# Nanobody design review: a ribonuclease P protein target

The target is the ribonuclease P protein component from Tunicatimonas: MRKTFPKREKLTHKKQIDTLFREGKSRVLYPIRFIYLPVTGQVCHQALFTVPKRNYKKAVDRNRIKRQMREAYRLHKHLIPYNPSNNVHFLLGYIYIGKQKAAYQQIETKIKESLVRLIEV

The starting nanobody is: EVQLVESGGGLVQTGGSLRLSCTASGSTSGITFYGWYRQVPGTQYELVAGIRSGGSTKYEDSVKGRFTISRDNAKNTLYLQMNSLKPEDTGMYYCAGKEENDPLASWGQGTQVTVSS

Folding the sequences together gives this model.
């Protein structure tokens, strides 16, 4: 079965991004900084992925890391625990803060952890 | 930070019973929700039973009448009494706890429940 990451699940709207960074809670799951905010009135979770330019000057490196984070999210977002009794979804931000390019498996492990732990009741 | 340790899983025949325990330690005073979750590997984690600090409970439809969640505040221990077990109840069972305003929960390592025919 193919797992997808459609456009509606990509966090791209500037006001929502600003709200996520202003109001969201943050945790470091090295090499990733994870920002999360529960919201109502959404039809799905929305995520963004960023690699700071100051840490990785080559765009190909930034895009590769960003792609690895998106792939891990796409494969594992179903791990967010299901609660049918509410309409809460999350705005999510994944910032790569590692000083070196981590192996995919390290990125995958931390993104999986972030998803499993998201419980809103 | 809260640490959660589950115990009480095992192998049991259809129709049997098990009692799962989850002991919480650390900074537990802020926790307002505890839940038991189960997973067949590769699938979504599903809430089996939950209990709020005020005592209200919630159950997945397939376990209502068979499972009972309870909490002993003095022991910081959460229980799941599982009666009339079915093969479909087989899975890894996890205890989770969260604070009112932080959706990022603490989870235990899980305890295996296997129900044979």
């Amino acid at each position: 079965m193919r797992k997808t990451f459609p456009k509606r699940e990509k966090l791209t709207h500037k006001k929502q991004i600003d709200t996520l960074f202003r109001e969201g809670k943050s945790r470091v799951l090295y090499p990733i900084r994870f920002i999360y905010l529960p919201v109502t009135g959404q039809v799905c979770h929305q995520a963004l992925f960023t690699v700071p330019k100051r840490n990785y000057k080559k765009a190909v490196d930034r895009n590769r890391i960003k792609r690895q984070m998106r792939e891990a999210y796409r494969l594992h977002k179903h791990l967010i625990p299901y609660n049918p009794s509410n309409n809460v979804h999350f705005l999510l931000g994944y910032i790569y803060i590692g000083k070196q390019k981590a192996a995919y498996q390290q990125i995958e492990t931390k993104i999986k952890e972030s998803l499993v732990r998201l419980i809103e009741v | 930070e809260v640490q959660l340790v589950e115990s009480g899983g095992g192998l049991v025949q259809t129709g049997g019973s098990l009692r799962l325990s989850c002991t919480a330690s650390g900074s537990t005073s802020g926790i307002t929700f505890y839940g038991w979750y189960r997973q067949v590997p590769g699938t979504q984690y599903e809430l089996v039973a939950g209990i709020r600090s005020g005592g209200s409970t919630k159950y997945e439809d397939s376990v209502k009448g068979r499972f009972t969640i309870s909490r002993d505040n003095a022991k910081n221990t959460l229980y799941l009494q599982m009666n009339s077990l079915k093969p479909e109840d087989t899975g890894m069972y996890y205890c989770a706890g969260k604070e009112e305003n932080d959706p990022l929960a603490s989870w235990g390592q899980g305890t295996q429940v296997t129900v044979s025919s």

Numbering is sequential along each chain, not by an antibody scheme. All structures are computed, and every verdict on binding is a prediction from a modeled interface, not a measurement.

The target site spans strands (including Lys25, Arg27, Phe34, Tyr36 and Phe90), helical Val116 and Arg117, a loop around Pro81, and the tail ending in Ile119, Glu120 and Val121. The nanobody's CDR3 lies against the strands and tail, while its framework residues Tyr37, Tyr45 and Trp107 gather around target Pro81.

All replacements are in the nanobody. Each mutant is built from and compared with the reference, the best design so far, initially the starting sequence.

## 1. P103L and A105G

In CDR3, Pro103 rests against target Tyr36, Pro38 and Phe90, and Ala105 against Ile119. Their backbones hydrogen-bond to target Ile119 and Arg117, respectively. Computed binding goes down sharply, and no reliable pose emerges. Both replacements add flexibility, which may loosen this backbone pairing.

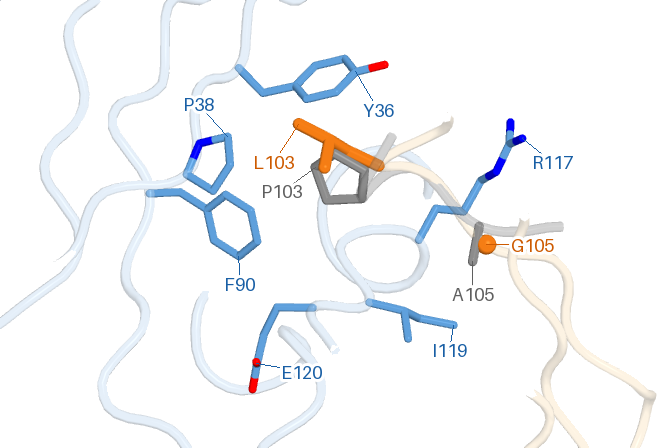
P103L and A105G near target Tyr36, Arg117 and Ile119, with old side chains gray, new ones orange and target residues blue. Here and below, any dashes link polar atoms that lie close in one sampled model; some don't hold up in repeat predictions, and the text doesn't count them.

## 2. F33I and D102G

Phe33 in CDR1 touches target Val121. Asp102 in CDR3 contacts target Lys25, forms a salt bridge with Arg27 and hydrogen-bonds to Tyr36. The mutant is predicted to bind far more weakly and cannot be placed with confidence. Removing an acid beside basic target residues is a plausible cause.

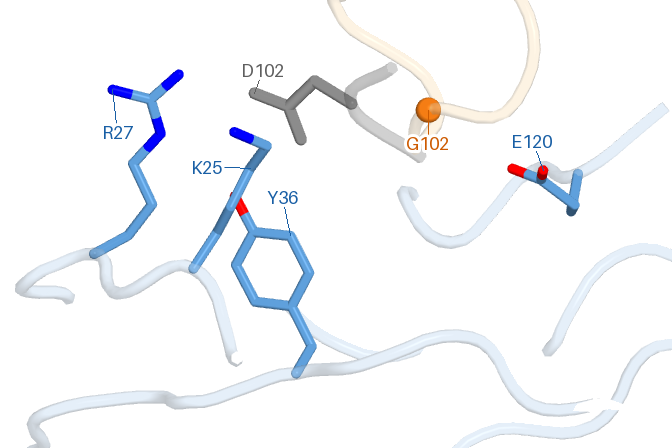
D102G, overlaid on the reference pose, near target Lys25, Arg27 and Tyr36.

## 3. K98I, D102Q and P103Q

Lys98 in CDR3 touches target Ile119 and pairs with Glu120, while Asp102 and Pro103 meet the target's strands. The combination is predicted to be severely damaging. Its contacts are uncertain, but neutral side chains cannot keep the salt bridges to target Glu120 and Arg27, which probably contributes.

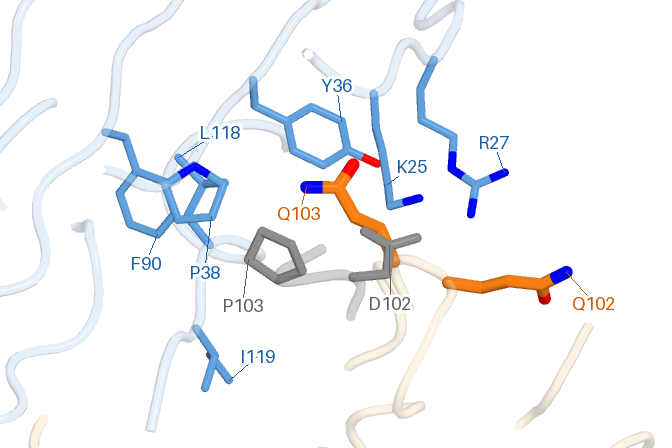
P103Q and D102Q, overlaid on the reference pose, near target Arg27, Tyr36 and Phe90.

## 4. R52L, K58I and K98L

In CDR2, Arg52 hydrogen-bonds to the target's Val121 backbone and Lys58 to its Ser85; Lys98 pairs with target Glu120. This mutant comes out behind in the prediction. It docks differently, with Leu52 on target Lys112, Ile58 on Glu113, and Leu98 on Leu79 and Pro81. Losing polar anchors may explain the move.

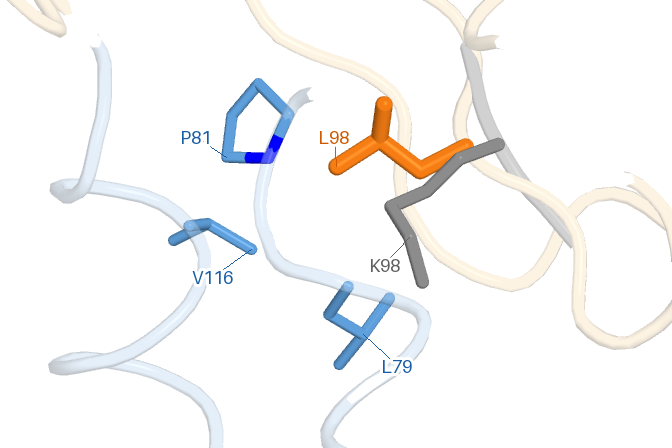
K98L near target Leu79 and Pro81, with the old binder overlaid on the new pose.

## 5. K98R and D102K

Lys98 and Asp102 form salt bridges with target Glu120 and Arg27, respectively. These replacements are expected to reduce affinity greatly. No dependable pose results. Position 98 keeps its charge, so the likelier problem is Lys102 facing the target's positive Lys25 and Arg27.

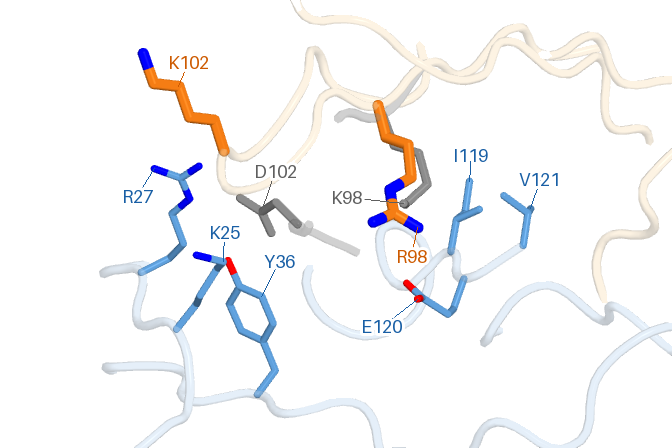
K98R and D102K, overlaid on the reference pose, near target Arg27 and Glu120.

## 6. F33Y, A96S and K98S

All three positions face the target's tail: Phe33 meets Val121, Ala96 in CDR3 grazes Ile119, and Lys98 contacts Ile119 and Glu120. Computed binding drops steeply, leaving the pose unresolved. The shorter Ser98 may fail to reach the tail, though its effect is not isolated.

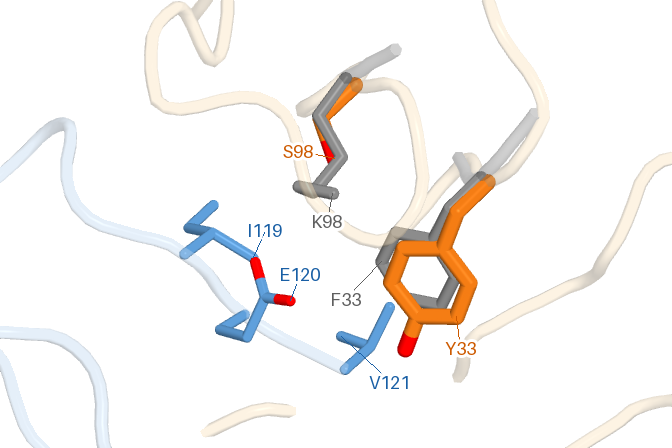
K98S and F33Y, overlaid on the reference pose, near target Ile119, Glu120 and Val121.

## 7. S56A and L104F

Ser56 in CDR2 has no consistent target contact, whereas Leu104 in CDR3 sits among target Arg27, Phe34, Tyr36 and Arg117. The mutant is predicted to bind more tightly and becomes the reference, with both replacements kept. Phe104 retains those neighbors and adds target Leu29, while Ala56 stays out of contact. The larger aromatic ring probably fills this pocket better.

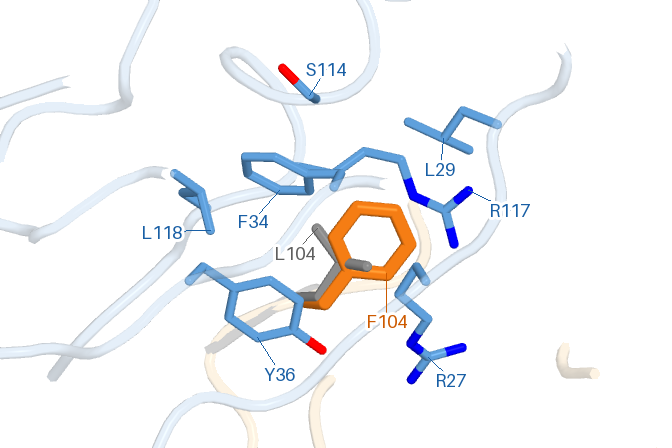
L104F among target Arg27, Leu29, Phe34, Tyr36 and Arg117.

## 8. N101Q, P103W and F104V

Asn101 in CDR3 brushes target Lys25, Pro103 lies against target Tyr36, Pro38 and Phe90, and Phe104 occupies the pocket. The prediction puts this mutant far behind, without a credible pose. Tryptophan may crowd the site at 103, while valine may underfill the pocket.

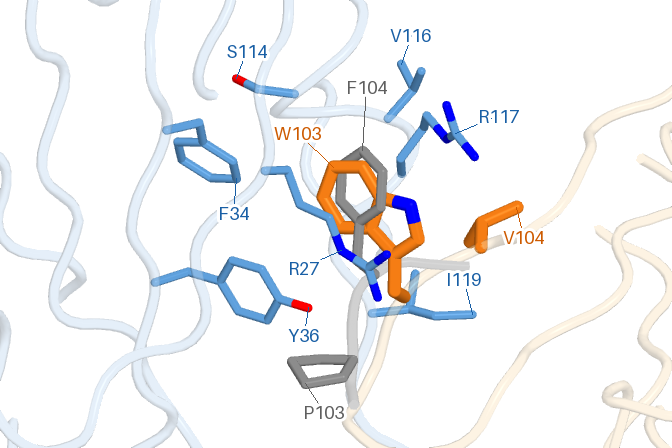
P103W and F104V near target Phe34, Tyr36 and Ile119.

## 9. F33M and F104N

Phe33 leans on target Val121, and Phe104's pocket includes target Leu29, Phe34 and Tyr36. Replacing both rings is predicted to be highly damaging. The new contacts cannot be assigned, but small, polar asparagine seems a poor match for those hydrophobic walls.

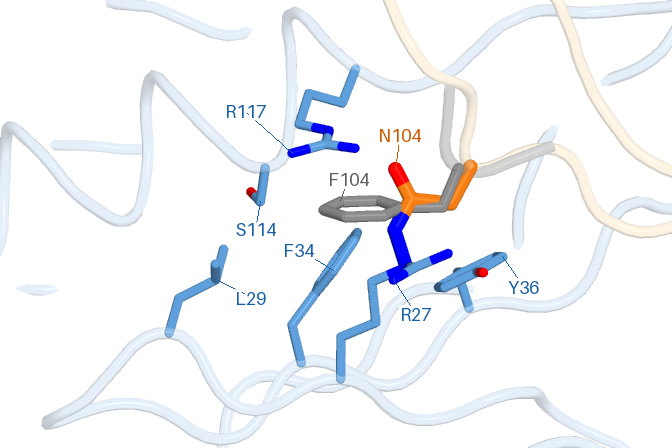
F104N near target Leu29, Phe34 and Tyr36.

## 10. F33N, T57I and K98R

In this reference, Phe33 touches target Val121 and Lys98 touches target Ile119; Thr57 in CDR2 has no stable target partner. Computed binding goes up, and all three replacements pass into the new reference. Asn33 and Arg98 preserve the packing, and each adds a hydrogen bond to the target's Val121 backbone. Ile57 remains uninvolved at the interface. A firmer hold on the tail is the likely benefit, though no single replacement can be credited.

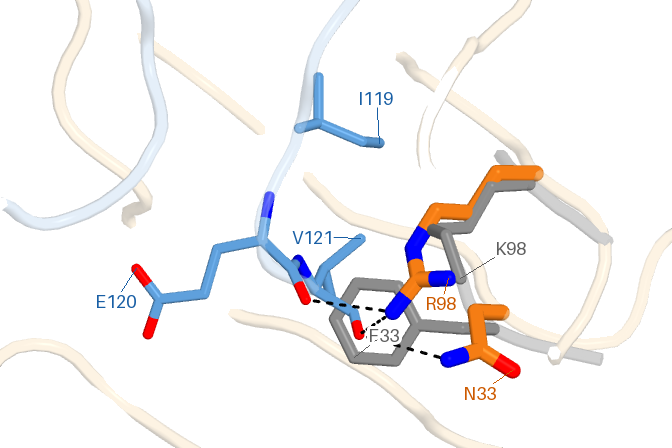
K98R and F33N beside target Ile119, Glu120 and Val121.

## 11. P103A and F104D

Pro103 contacts target Tyr36 and Phe90, next to Phe104 in its pocket. Much weaker binding is predicted, and the model settles on no trustworthy pose. Alanine offers less packing surface, and burying aspartate is probably costly despite the nearby target arginines.

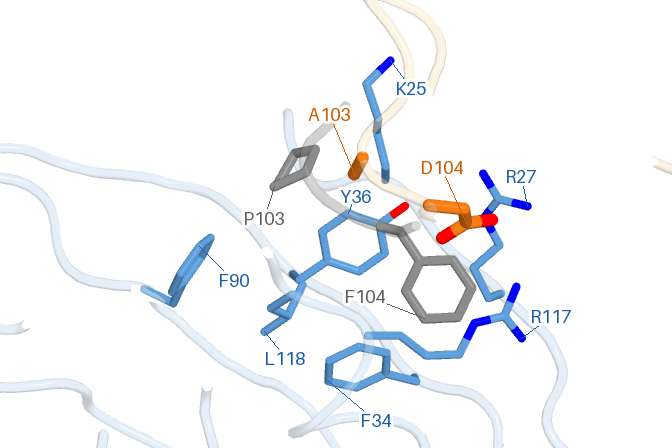
F104D and P103A, overlaid on the reference pose, near target Phe34, Tyr36 and Phe90.

## 12. R98K and D102N

Arg98 hydrogen-bonds to the target's Val121 backbone, and Asp102 pairs with target Arg27. The mutant comes out far behind in the prediction. Lys98 still touches target Ile119 but lacks the hydrogen bond. Asn102 keeps its contacts with target Lys25 and Tyr36 but loses the salt bridge. Similar shape appears insufficient without these polar links, though their separate costs are unknown.

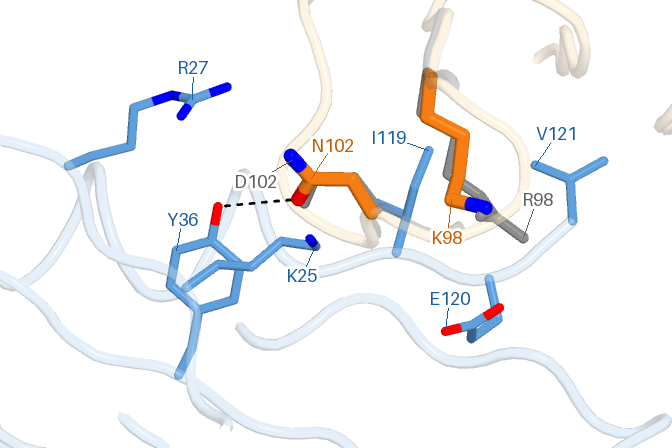
D102N and R98K near target Arg27, Tyr36 and Val121.

## 13. Y34V, R98Y and P103R

Tyr34 in CDR1 skims target Val121, Arg98 holds the tail, and Pro103 meets target Tyr36 and Phe90. These changes are expected to cut affinity sharply. No pose is convincing. Tyrosine may not reproduce Arg98's hydrogen bond, and arginine probably suits the aromatic surface opposite 103 less well than compact proline.

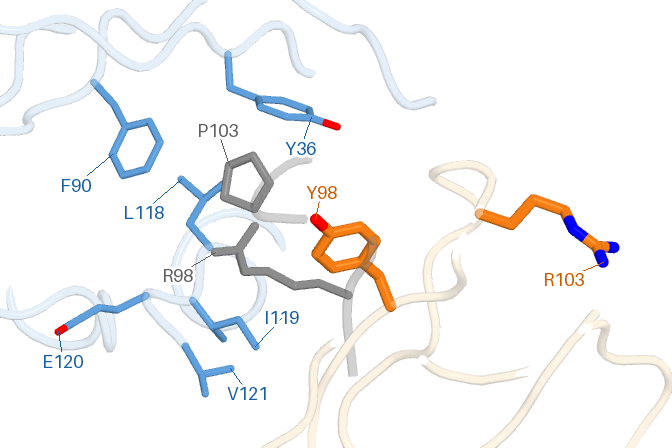
R98Y and P103R, overlaid on the reference pose, near target Tyr36, Phe90 and Val121.

## 14. N33G, G50V and F104G

Asn33 hydrogen-bonds to target Val121, which Gly50 in CDR2 only just reaches, and Phe104 fills the pocket. Computed binding falls heavily, with the placement uncertain. Glycines would empty the pocket and remove a bond to the tail, and either loss could matter.

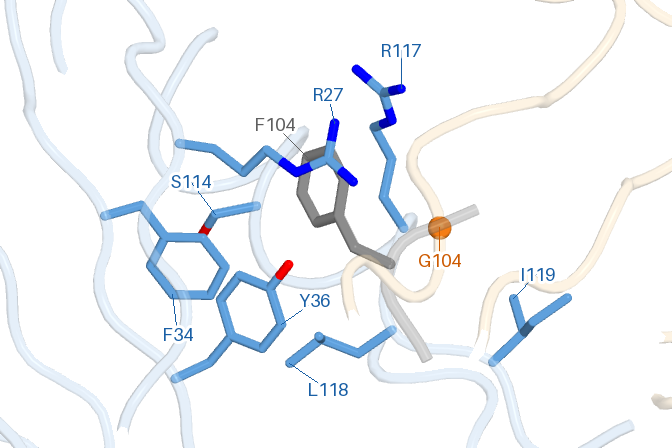
F104G, overlaid on the reference pose, near target Phe34, Tyr36 and Arg117.

## 15. N33S, Y34F and F104L

Asn33 bonds to target Val121, Tyr34 lightly touches it, and Phe104 sits in the pocket. This mutant is predicted to bind much more weakly. Ser33 keeps its packing but not the hydrogen bond, the nanobody's Phe34 remains marginal, and Leu104 reaches target Leu29 but loses Tyr36. Together with mutant 7, this suggests that phenylalanine spans the pocket better than leucine.

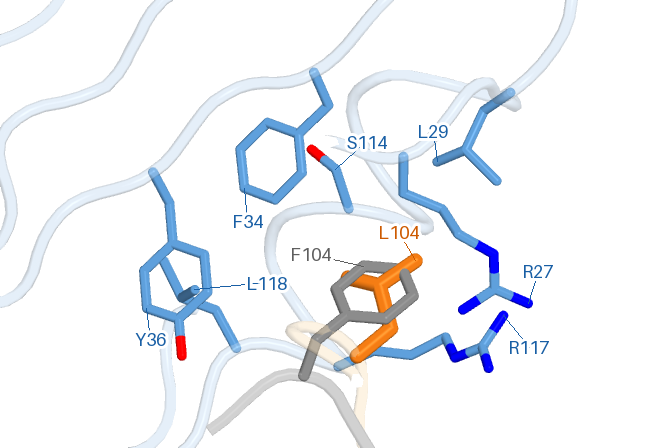
F104L among target Leu29, Phe34, Tyr36 and Arg117.

## 16. I51V, N101D and P103V

Ile51 in CDR2 grazes target Val121, and Asn101 grazes target Lys25. Pro103 touches target Tyr36 and Phe90 and pairs with the Ile119 backbone. The replacements are expected to reduce affinity. Val51 and Asp101 stay peripheral, while Val103 keeps proline's contacts and adds packing against target Ile119 and Glu120. The contacts do not explain the decline.

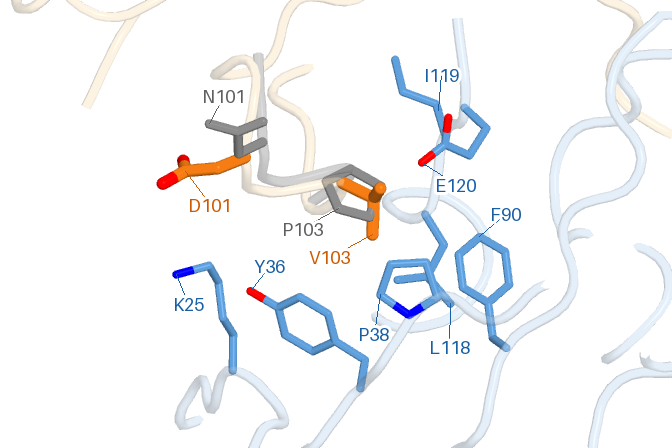
P103V and N101D near target Lys25, Tyr36, Phe90 and Ile119.

## What this target wants

The best design is mutant 10, which carries F33N, S56A, T57I, K98R and L104F. It comes out far ahead of the start in the prediction, with a confidently modeled interface.

Its sequence is: EVQLVESGGGLVQTGGSLRLSCTASGSTSGITNYGWYRQVPGTQYELVAGIRSGGAIKYEDSVKGRFTISRDNAKNTLYLQMNSLKPEDTGMYYCAGREENDPFASWGQGTQVTVSS

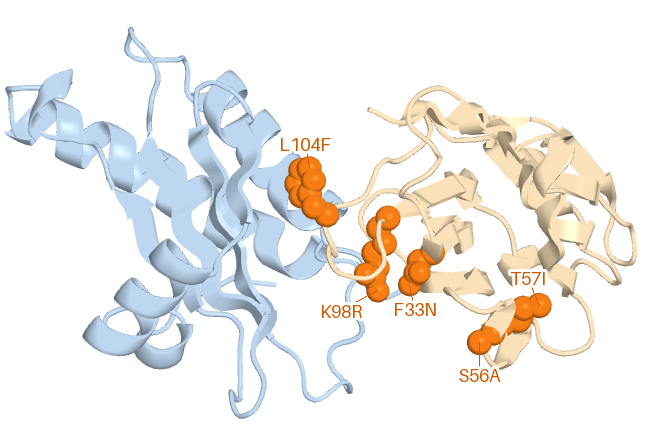
The final complex, with the target pale blue, the nanobody pale orange and side chains that differ from the start as orange spheres.

The predictions favor a CDR3 with acidic Asp102 opposite target Arg27, compact Pro103 against target Tyr36 and Phe90, and aromatic Phe104 in the pocket. The backbones of Pro103 and Ala105 pair with target Ile119 and Arg117. At the tail, the predictions favor hydrogen-bond donors that reach the target's Val121 backbone, here Asn33 and Arg98. Framework aromatics Tyr37, Tyr45 and Trp107 cover the target patch around Pro81, although no mutant tests them.

The predictions argue against removing or reversing the charge at 102, replacing Pro103, putting smaller or polar residues at 104, and trading the tail's polar partners for hydrophobic ones. Every mutant combines replacements, so these preferences for individual positions remain inferences.